Target: thioredoxin domain-containing protein from Prevotellaceae.

Target sequence: MMKKLIMGVLMLLGLTTNAMAEDLDSLYAQSLLKVGTQAPNFELPTPEGKKVQLSDFKGKYVLIDFWASWCPDCRRISPNVEAIAKEYQGKDLAVVAVSFDIDKEAWVKYINRNGAPINEVHVSELKKMKESAVAKAFGVQWIPSLYLLDKDGKVLLATVEVSKVEAMVKTLMK

Starting binder: QSEESLRRMRRALRRLIARLLARGDPRSIMIIRNIMALYEETGGEDYESMADFARRVYQFLENMTDDEEDDETIEELFNAVQ

This is the structural model for those sequences.
Amino acid sequence: MMKKLIMGVLMLLGLTTNAMAEDLDSLYAQSLLKVGTQAPNFELPTPEGKKVQLSDFKGKYVLIDFWASWCPDCRRISPNVEAIAKEYQGKDLAVVAVSFDIDKEAWVKYINRNGAPINEVHVSELKKMKESAVAKAFGVQWIPSLYLLDKDGKVLLATVEVSKVEAMVKTLMK
Amino acid sequence: QSEESLRRMRRALRRLIARLLARGDPRSIMIIRNIMALYEETGGEDYESMADFARRVYQFLENMTDDEEDDETIEELFNAVQ
């Protein structure tokens, strides 16, 4: 029975989590760009085909969310990212979500699951993460990965933990 | 035929999870956590639910791993959901 296997695995994970309660960034963020690095530009289409460049957002802080609709961990933090976007609507914060979905319908279905996105720019190459030039340029090897950029496009934070973004945005946007 | 496909899917998934648990490294544990989340989302143990679960696991692994050690299990899973 798959259900019994799943329950057994959850119990084992609970027993081992103390040994693995390390900073997730130490495991998954080492390849990300360093704080102070000028973020590489990209030009990517929205679902409607409009081309968006990262450089279009100079003059604002930028939260970049590297994700995919097929990624459960990404879906788990989608509400956190969406809440940041909604809370700082009309402020000096742009939220740019870059998807590694290859199926446009799955991508569009997910981003519209709760109605039209509020204060989020969604773009994608429609390529797998390991085939993405943008993923390579940003050193993304695990998702979700999040960047917070200053108003000049320099990295303030690169992390796989949305709670670090929440803390920094709250400080920056006081 | 559906029953045979279901048996193959279950076997491939069990082998995959067992291999990840045996490795026990942090990356394998995080992959297992994502697999568990996919199971919770698909829910059932009937053919359609298991096929949906297996396809989602395959998609996740194919995008997230380049580990050659899992290639045979991933291929077994792919073949089971065709």
């Amino acid at each position: 029975m798959m259900k019994k296997l799943i329950m057994g695995v959850l119990m084992l994970l609970g027993l081992t989590t103390n040994a693995m309660a390390e900073d997730l960034d130490s495991l998954y963020a080492q390849s990300l760009l360093k704080v102070g690095t000028q973020a590489p530009n990209f030009e990517l289409p929205t679902p409607e085909g409009k081309k968006v460049q990262l450089s279009d957002f100079k003059g604002k802080y930028v939260l970049i969310d590297f994700w995919a609709s097929w990624c459960p961990d990404c879906r788990r933090i989608s509400p956190n990212v969406e809440a940041i976007a909604k809370e700082y609507q009309g402020k000096d914060l742009a939220v740019v979500a870059v998807s590694f979905d290859i199926d446009k319908e799955a991508w569009v279905k997910y981003i519209n699951r709760n109605g039209a996105p509020i204060n989020e720019v969604h773009v994608s190459e429609l390529k797998k993460m390991k085939e993405s030039a943008v993923a390579k340029a940003f050193g993304v090897q695990w998702i979700p990965s999040l960047y917070l950029l200053d108003k000049d496009g320099k990295v303030l934070l690169a992390t796989v933990e949305v709670s670090k973004v929440e803390a920094m945005v709250k400080t920056l946007m006081k | 035929q559906s029953e045979e496909s279901l048996r193959r899917m279950r076997r491939a998934l069990r082998r995959l999870i067992a291999r990840l648990l045996a490795r026990g490294d942090p990356r394998s544990i995080m992959i297992i956590r994502n697999i568990m989340a996919l199971y919770e989302e698909t829910g059932g143990e009937d053919y359609e639910s298991m096929a949906d679960f297996a396809r989602r696991v395959y998609q996740f692994l194919e995008n997230m791993t380049d580990d050659e050690e899992d290639d045979e299990t991933i291929e077994e899973l792919f073949n089971a959901v065709q």

The structures here are computed, so every effect on binding is a prediction rather than a measurement.

## Variant 1

In the starting binder, our first reference, Arg14 rests on target Leu5, and Arg33 forms a salt bridge with target Asp73 near the like-charged Arg76. What do R14Q and R33E do?

Prediction: The variant ranks worse. Gln14 keeps its contact, but Glu33 only grazes target Leu13 and Thr17. Reversing the charge removes the salt bridge, which may explain the decline, though neither substitution is tested alone.

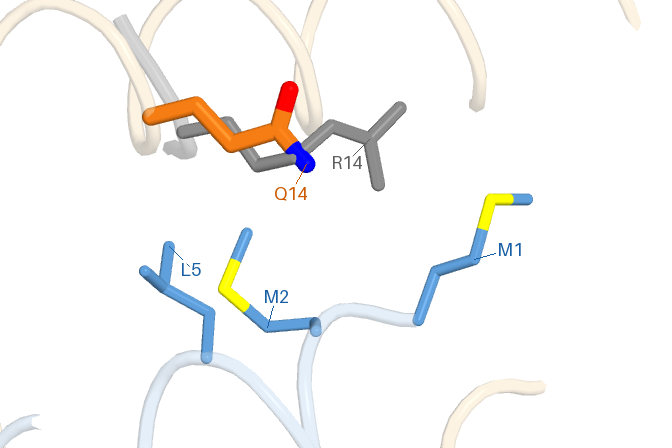
R14Q near target Met1, Met2 and Leu5, with the old side chain gray, the new one orange and target residues blue. In every panel, a dashed line is a polar contact in that particular model; some don't hold up in repeat predictions, and the text doesn't count them.

## Variant 2

Binder Met36 lies against target Ile6, Val9 and Leu10, while Glu41 and Glu62 pair with target Arg75 and Lys128, respectively. How do M36I, E41Y and E62Q affect binding?

Prediction: Predicted affinity falls. Ile36 reaches the same hydrophobic patch, but Tyr41 and Gln62 hardly engage the target. Losing both salt bridges together is a plausible cost, as is a poorer fit of isoleucine.

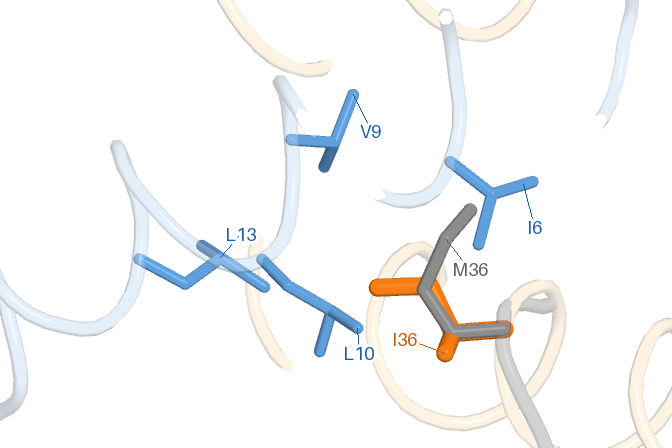
M36I beside target Ile6, Val9, Leu10 and Leu13.

## Variant 3

Binder Pro26 touches target Met20 and Leu27 and makes a backbone hydrogen bond to Tyr28. Binder Asn34 and Ala37 sit on target Pro72, with Asn34 also hydrogen bonding to the side chain and backbone of target Asp73. What follows from P26N, N34D and A37I?

Prediction: The combination is predicted to be strongly deleterious. Asn26 retains only target Leu27, Asp34 loses the hydrogen bonds, and Ile37 extends to target Asp73 and Arg76. Placing a carboxylate beside Asp73 probably turns attraction into repulsion, and the bulkier isoleucine may add crowding.

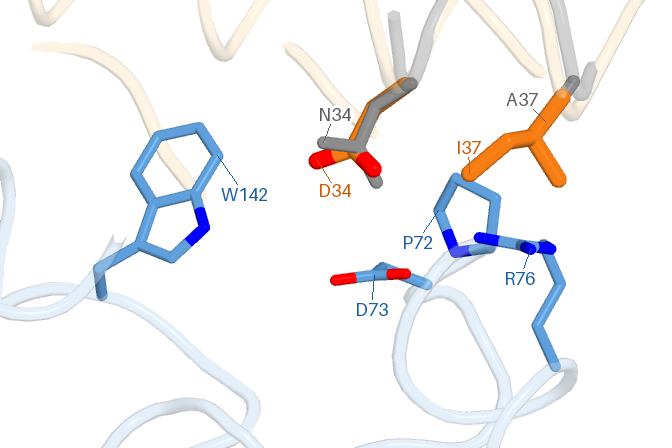
N34D and A37I near target Pro72, Asp73 and Arg76.

## Variant 4

The substitutions M36V and E62D shorten two binder side chains. Met36 contacts target Ile6, Val9 and Leu10, and Glu62 pairs with target Lys128. How does the variant rank?

Prediction: It ranks better and becomes the reference. Val36 still meets target Ile6 and Leu10, while Asp62 preserves the salt bridge and adds a backbone hydrogen bond to target Lys130. Shorter side chains may let the surfaces settle together, but either change could be responsible.

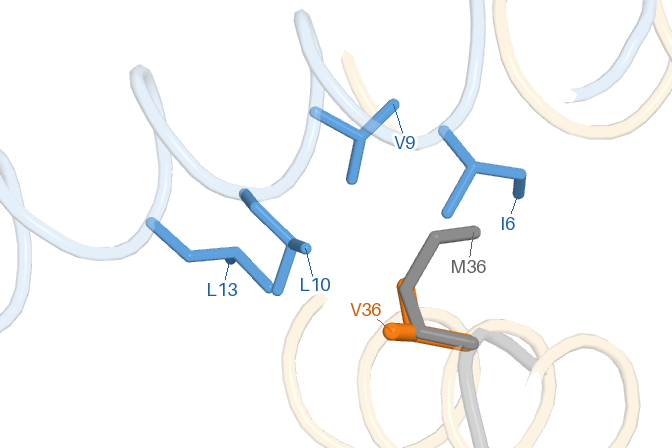
M36V with target Ile6, Val9, Leu10 and Leu13.

## Variant 5

Binder Pro26 now contacts target Leu27 and Tyr28, Ile32 touches target Leu13, Asp66 pairs with target Lys130, and Glu69 has no lasting partner. What is the effect of P26F, I32L, D66Q and E69L?

Prediction: Predicted affinity rises, and all four substitutions enter the reference. Phe26 covers target Met20 and Leu27 and keeps the backbone bond to Tyr28, while Leu32 reaches target Val9 as well as Leu13. Gln66 gives up the salt bridge, and Leu69 stays unengaged. Broader hydrophobic contact is the likely benefit.

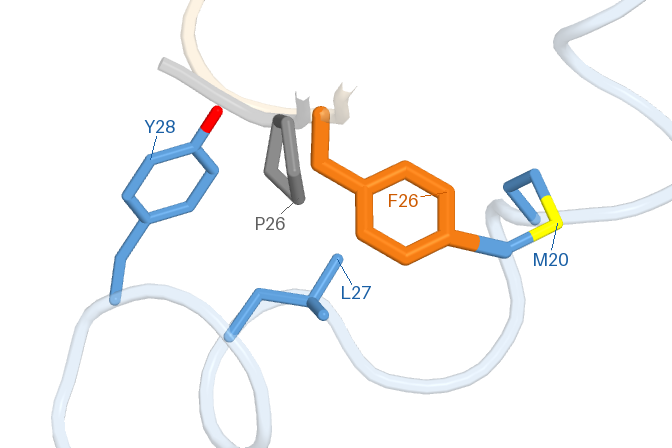
P26F beside target Met20, Leu27 and Tyr28.

## Variant 6

Binder Ile29 leans on target Leu13, and Asp62 has its salt bridge to target Lys128 and backbone bond to Lys130. What happens with I29L and D62Q?

Prediction: The pair is predicted to be neutral, and the reference stays. Leu29 keeps the same partner, Gln62 only brushes the two lysines, and Phe26 loses its bond to target Tyr28. The lost contacts do not explain the unchanged ranking. The salt bridge may be dispensable, unless Leu29 compensates.

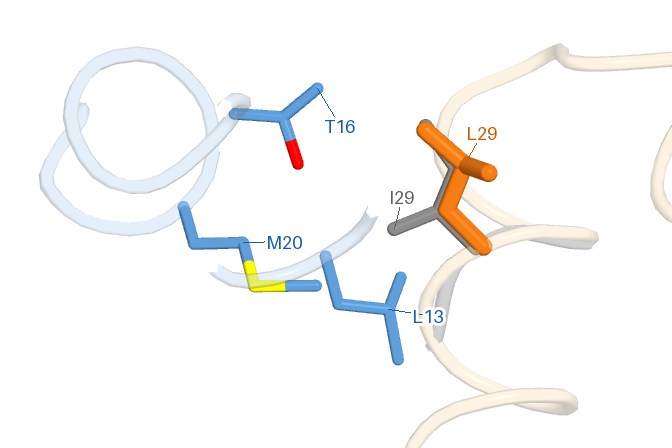
I29L near target Leu13, Thr16 and Met20.

## Variant 7

Binder Arg10 skims target Met2, while Glu45 lies against that methionine and hydrogen bonds to the backbone of target Met2 and Lys3. Binder Thr65 makes a backbone bond to target Lys130. How do R10E, E45D and T65M fare?

Prediction: They are predicted to impair binding. Glu10 gains contact with target Met1 and a bond to the Met2 backbone, but Asp45 and Met65 largely disengage. Aspartate may be too short to make the bonds that glutamate does.

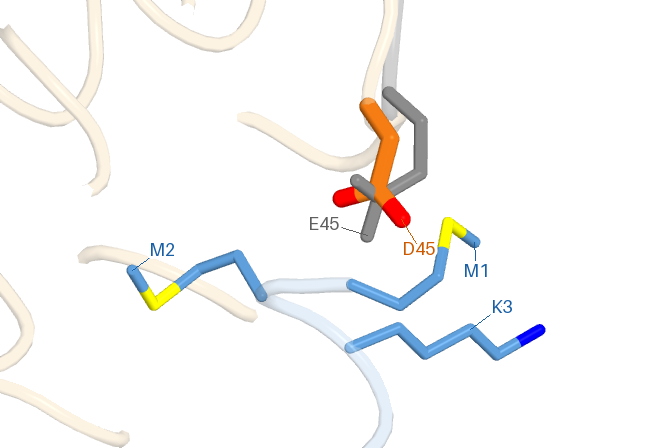
E45D beside target Met1, Met2 and Lys3.

## Variant 8

Binder Gln59 touches target Trp70, and Phe60 spans target Trp70, Cys71 and Pro72. Where do Q59W and F60V place the design?

Prediction: It ranks far worse than the reference. Trp59 adds target Ile102, but Val60 reaches only Trp70, and binder Asn34 and Met64 lose packing against target Asp73 and Met129. Valine probably cannot fill the space of the ring, although the bulk of Trp59 may also interfere.

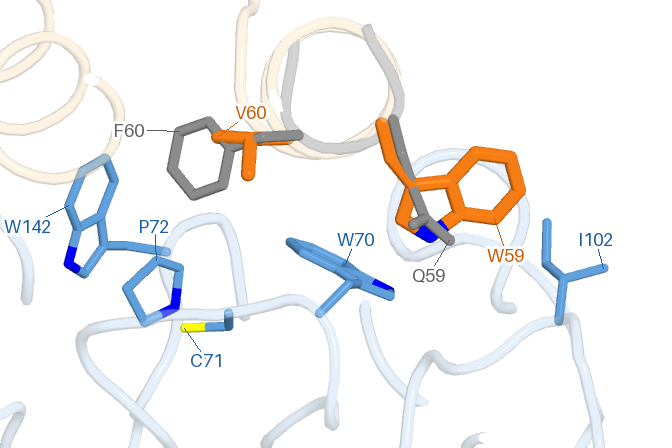
F60V and Q59W with target Trp70, Cys71, Pro72 and Ile102.

## Variant 9

Binder Ile29 contacts target Leu13, Arg33 and Asn34 both engage target Asp73, and Glu41 pairs with target Arg75. What results from I29V, R33Q, N34S and E41N?

Prediction: Predicted affinity falls sharply. No reliable binding arrangement emerges, so the new contacts are unknown. Changing several polar partners of target Asp73 and Arg75 at once may remove what positions the binder's second helix.

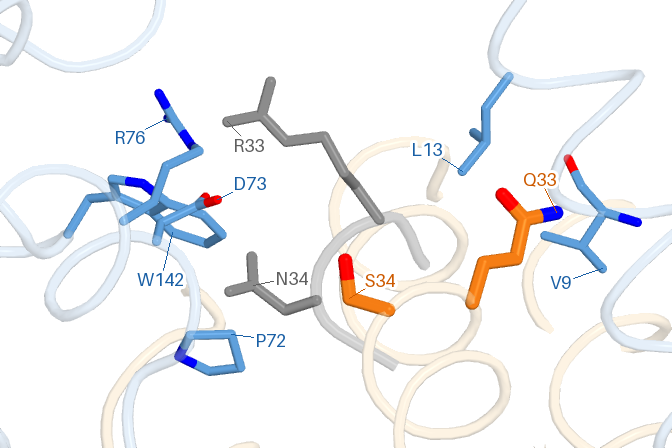
R33Q and N34S laid onto the reference pose, near target Pro72, Asp73 and Arg76.

## Variant 10

Binder Phe26 covers target Met20 and Leu27. Arg27 lies along target Tyr28 and Trp142 and bonds to the Gln141 backbone, while Asp62 pairs with target Lys128. What do F26M, R27V and D62N do?

Prediction: This set is predicted to be deleterious. Met26 holds only target Leu27, Val27 and Asn62 make marginal contact, and binder Ile31 leaves target Trp142. Since variant 6 tolerates an uncharged residue at 62, reduced packing at 26 and 27 seems the likelier cause.

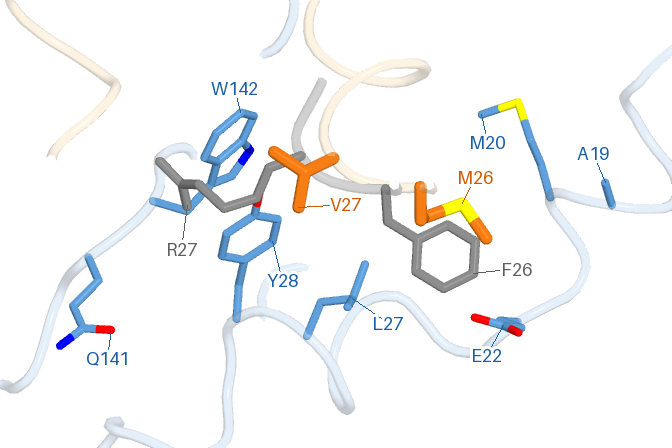
F26M and R27V near target Met20, Leu27, Tyr28 and Trp142.

## Variant 11

Binder Arg14 rests on target Leu5, Phe60 spans target Trp70 through Pro72, and Leu61 just reaches target Lys130. How does binding respond to R14K, F60H and L61M?

Prediction: The substitutions are predicted to impair binding severely. Lys14 keeps its contact, Met61 has no consistent partner, and His60 meets only target Trp70. Binder Asn34 and Met64 lose the same packing as in variant 8. That repetition suggests position 60 needs a larger, less polar ring than histidine offers.

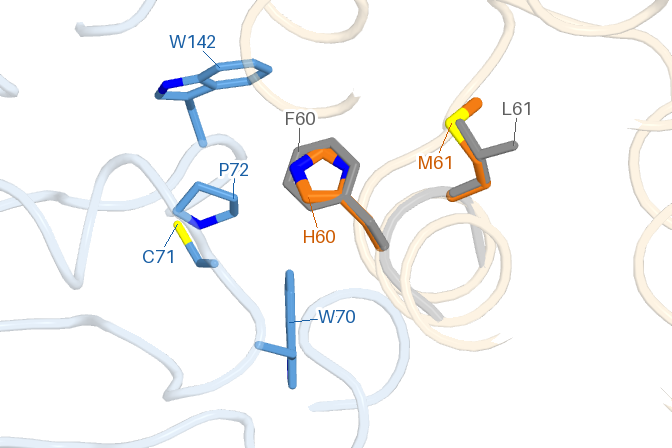
F60H and L61M with target Trp70, Cys71, Pro72 and Trp142.

## Variant 12

Binder Leu13 touches target Met2, Phe26 covers target Met20 and Leu27, and Leu32 meets target Val9 and Leu13. How does a variant with L13A, F26N and L32M compare?

Prediction: It ranks worse. All three new residues keep the old partners, so those contacts alone do not explain the result. Alanine and asparagine probably bury less hydrophobic surface. Farther away, binder Phe60 loses target Cys71, and Thr65 loses its bond to target Lys130.

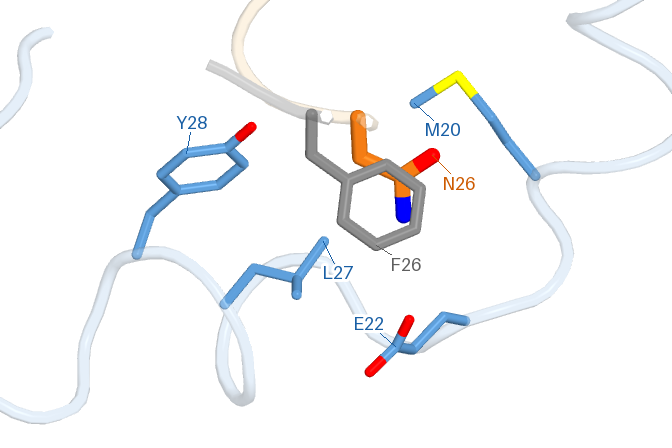
F26N beside target Met20, Leu27 and Tyr28.

## Variant 13

Binder Met30 lies against target Tyr28 and Trp142, Gln59 touches target Trp70, and Phe60 spans target Trp70 through Pro72. What is the effect of M30R, Q59I and F60Y?

Prediction: Together they are predicted to improve binding, giving a new reference. Arg30 preserves the aromatic contacts and adds a salt bridge to target Asp73, despite the nearby Arg76. Ile59 and Tyr60 keep their predecessors' partners. The gain may come from adding a charge pair without sacrificing packing, though no substitution is isolated.

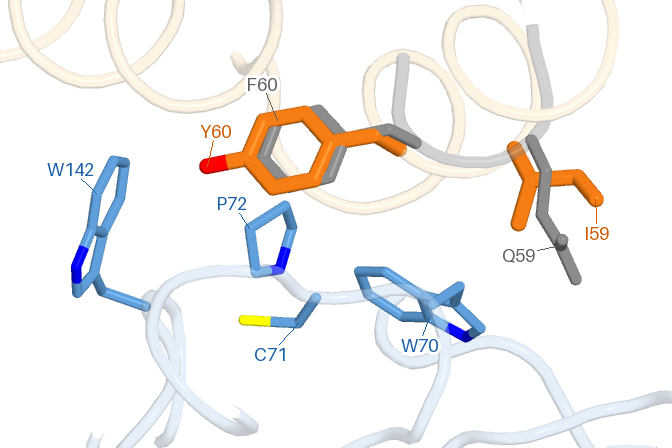
F60Y and Q59I near target Trp70, Cys71 and Pro72.

## Variant 14

Binder Arg27 contacts target Tyr28 and Trp142, and Met64 nestles among target Trp70, Met129, Trp142 and Ile143. What follows from R27L and M64Q?

Prediction: Predicted affinity falls. Leu27 loses target Tyr28. Gln64 gains a hydrogen bond to the target Ile143 backbone but stops packing against that residue and Met129. An amide probably suits this hydrophobic pocket less well than methionine, and the loss at 27 may contribute.

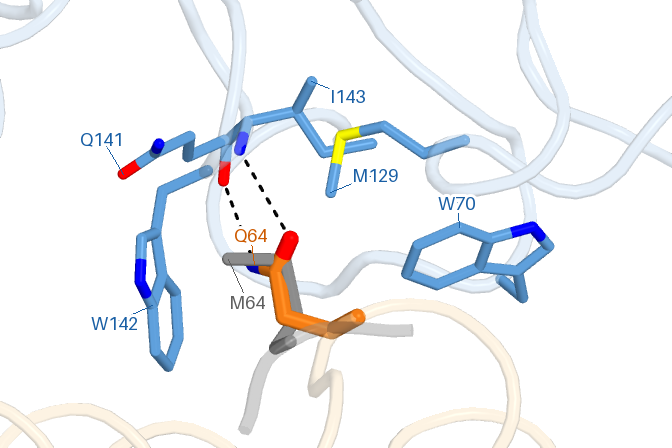
M64Q among target Trp70, Met129, Trp142 and Ile143.

## Variant 15

Binder Leu13 touches target Met2, and Val36 meets target Ile6, Val9 and Leu10. Binder Asn63 contacts target Trp70 and Lys128 and bonds to the Met129 backbone. How do L13Y, V36M and N63Q fare?

Prediction: The variant ranks worse. All three positions keep their partners, and Gln63 adds a bond to the target Phe100 backbone. However, binder Tyr39, Glu45 and Phe53 lose interactions with target Met2 or Lys3. Larger residues at 13 and 36 may displace the target's first helix.

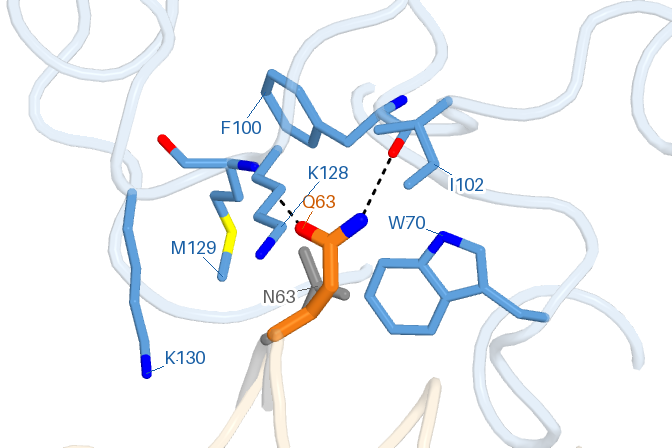
N63Q with target Trp70, Phe100, Lys128 and Met129.

## Variant 16

Binder Arg10 contacts target Met1 and Met2, Phe26 covers target Met20 and Leu27, Arg27 meets target Tyr28 and Trp142, and Asn63 engages target Trp70, Lys128 and Met129. What happens with R10L, F26Y, R27S and N63Q?

Prediction: The set is predicted to be strongly deleterious. The binder shifts position, leaving Leu10, Tyr26 and Ser27 without stable partners and putting Gln63 against target Leu27. Removing both arginines may loosen the original arrangement, but the shift obscures individual effects.

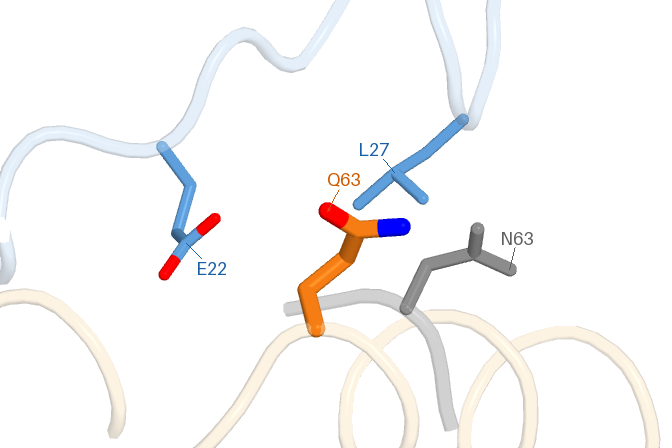
N63Q near target Glu22 and Leu27, with the reference binder laid onto the new pose.

## What the predictions favor

The best design is variant 13, which ranks far better than the start and has a confidently modelled interface. It carries P26F, M30R, I32L, M36V, Q59I, F60Y, E62D, D66Q and E69L.

Final binder: QSEESLRRMRRALRRLIARLLARGDFRSIRILRNIVALYEETGGEDYESMADFARRVYIYLDNMTQDELDDETIEELFNAVQ

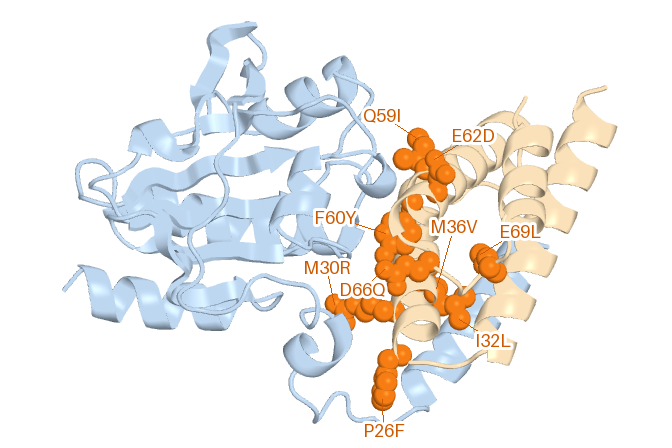
The final complex, with the target pale blue, the binder pale orange and side chains that differ from the start as orange spheres.

Because substitutions come in groups, preferences at single positions are inferences. At the center, the predictions favor phenylalanine or tyrosine at binder position 60 across target Trp70 through Pro72, and methionine at 64 in the neighboring hydrophobic pocket. They also favor complementary polar groups: binder Asn34 and Arg30 for target Asp73, and binder Glu41 for target Arg75.

Toward the target's N terminus, they favor hydrophobic residues of suitable size, with binder Phe26, Leu13, Leu32 and a compact Val36. Long side chains appear useful at binder Glu45, which reaches the target backbone, and Arg27, which lies along target Tyr28 and Trp142. Binder Asp62 suits target Lys128, though its charge seems less important.

The predictions argue against acids at binder positions 33 and 34, smaller side chains at 27, 45 and 60, polar amides at 26 and 64, and added bulk at 13 and 36.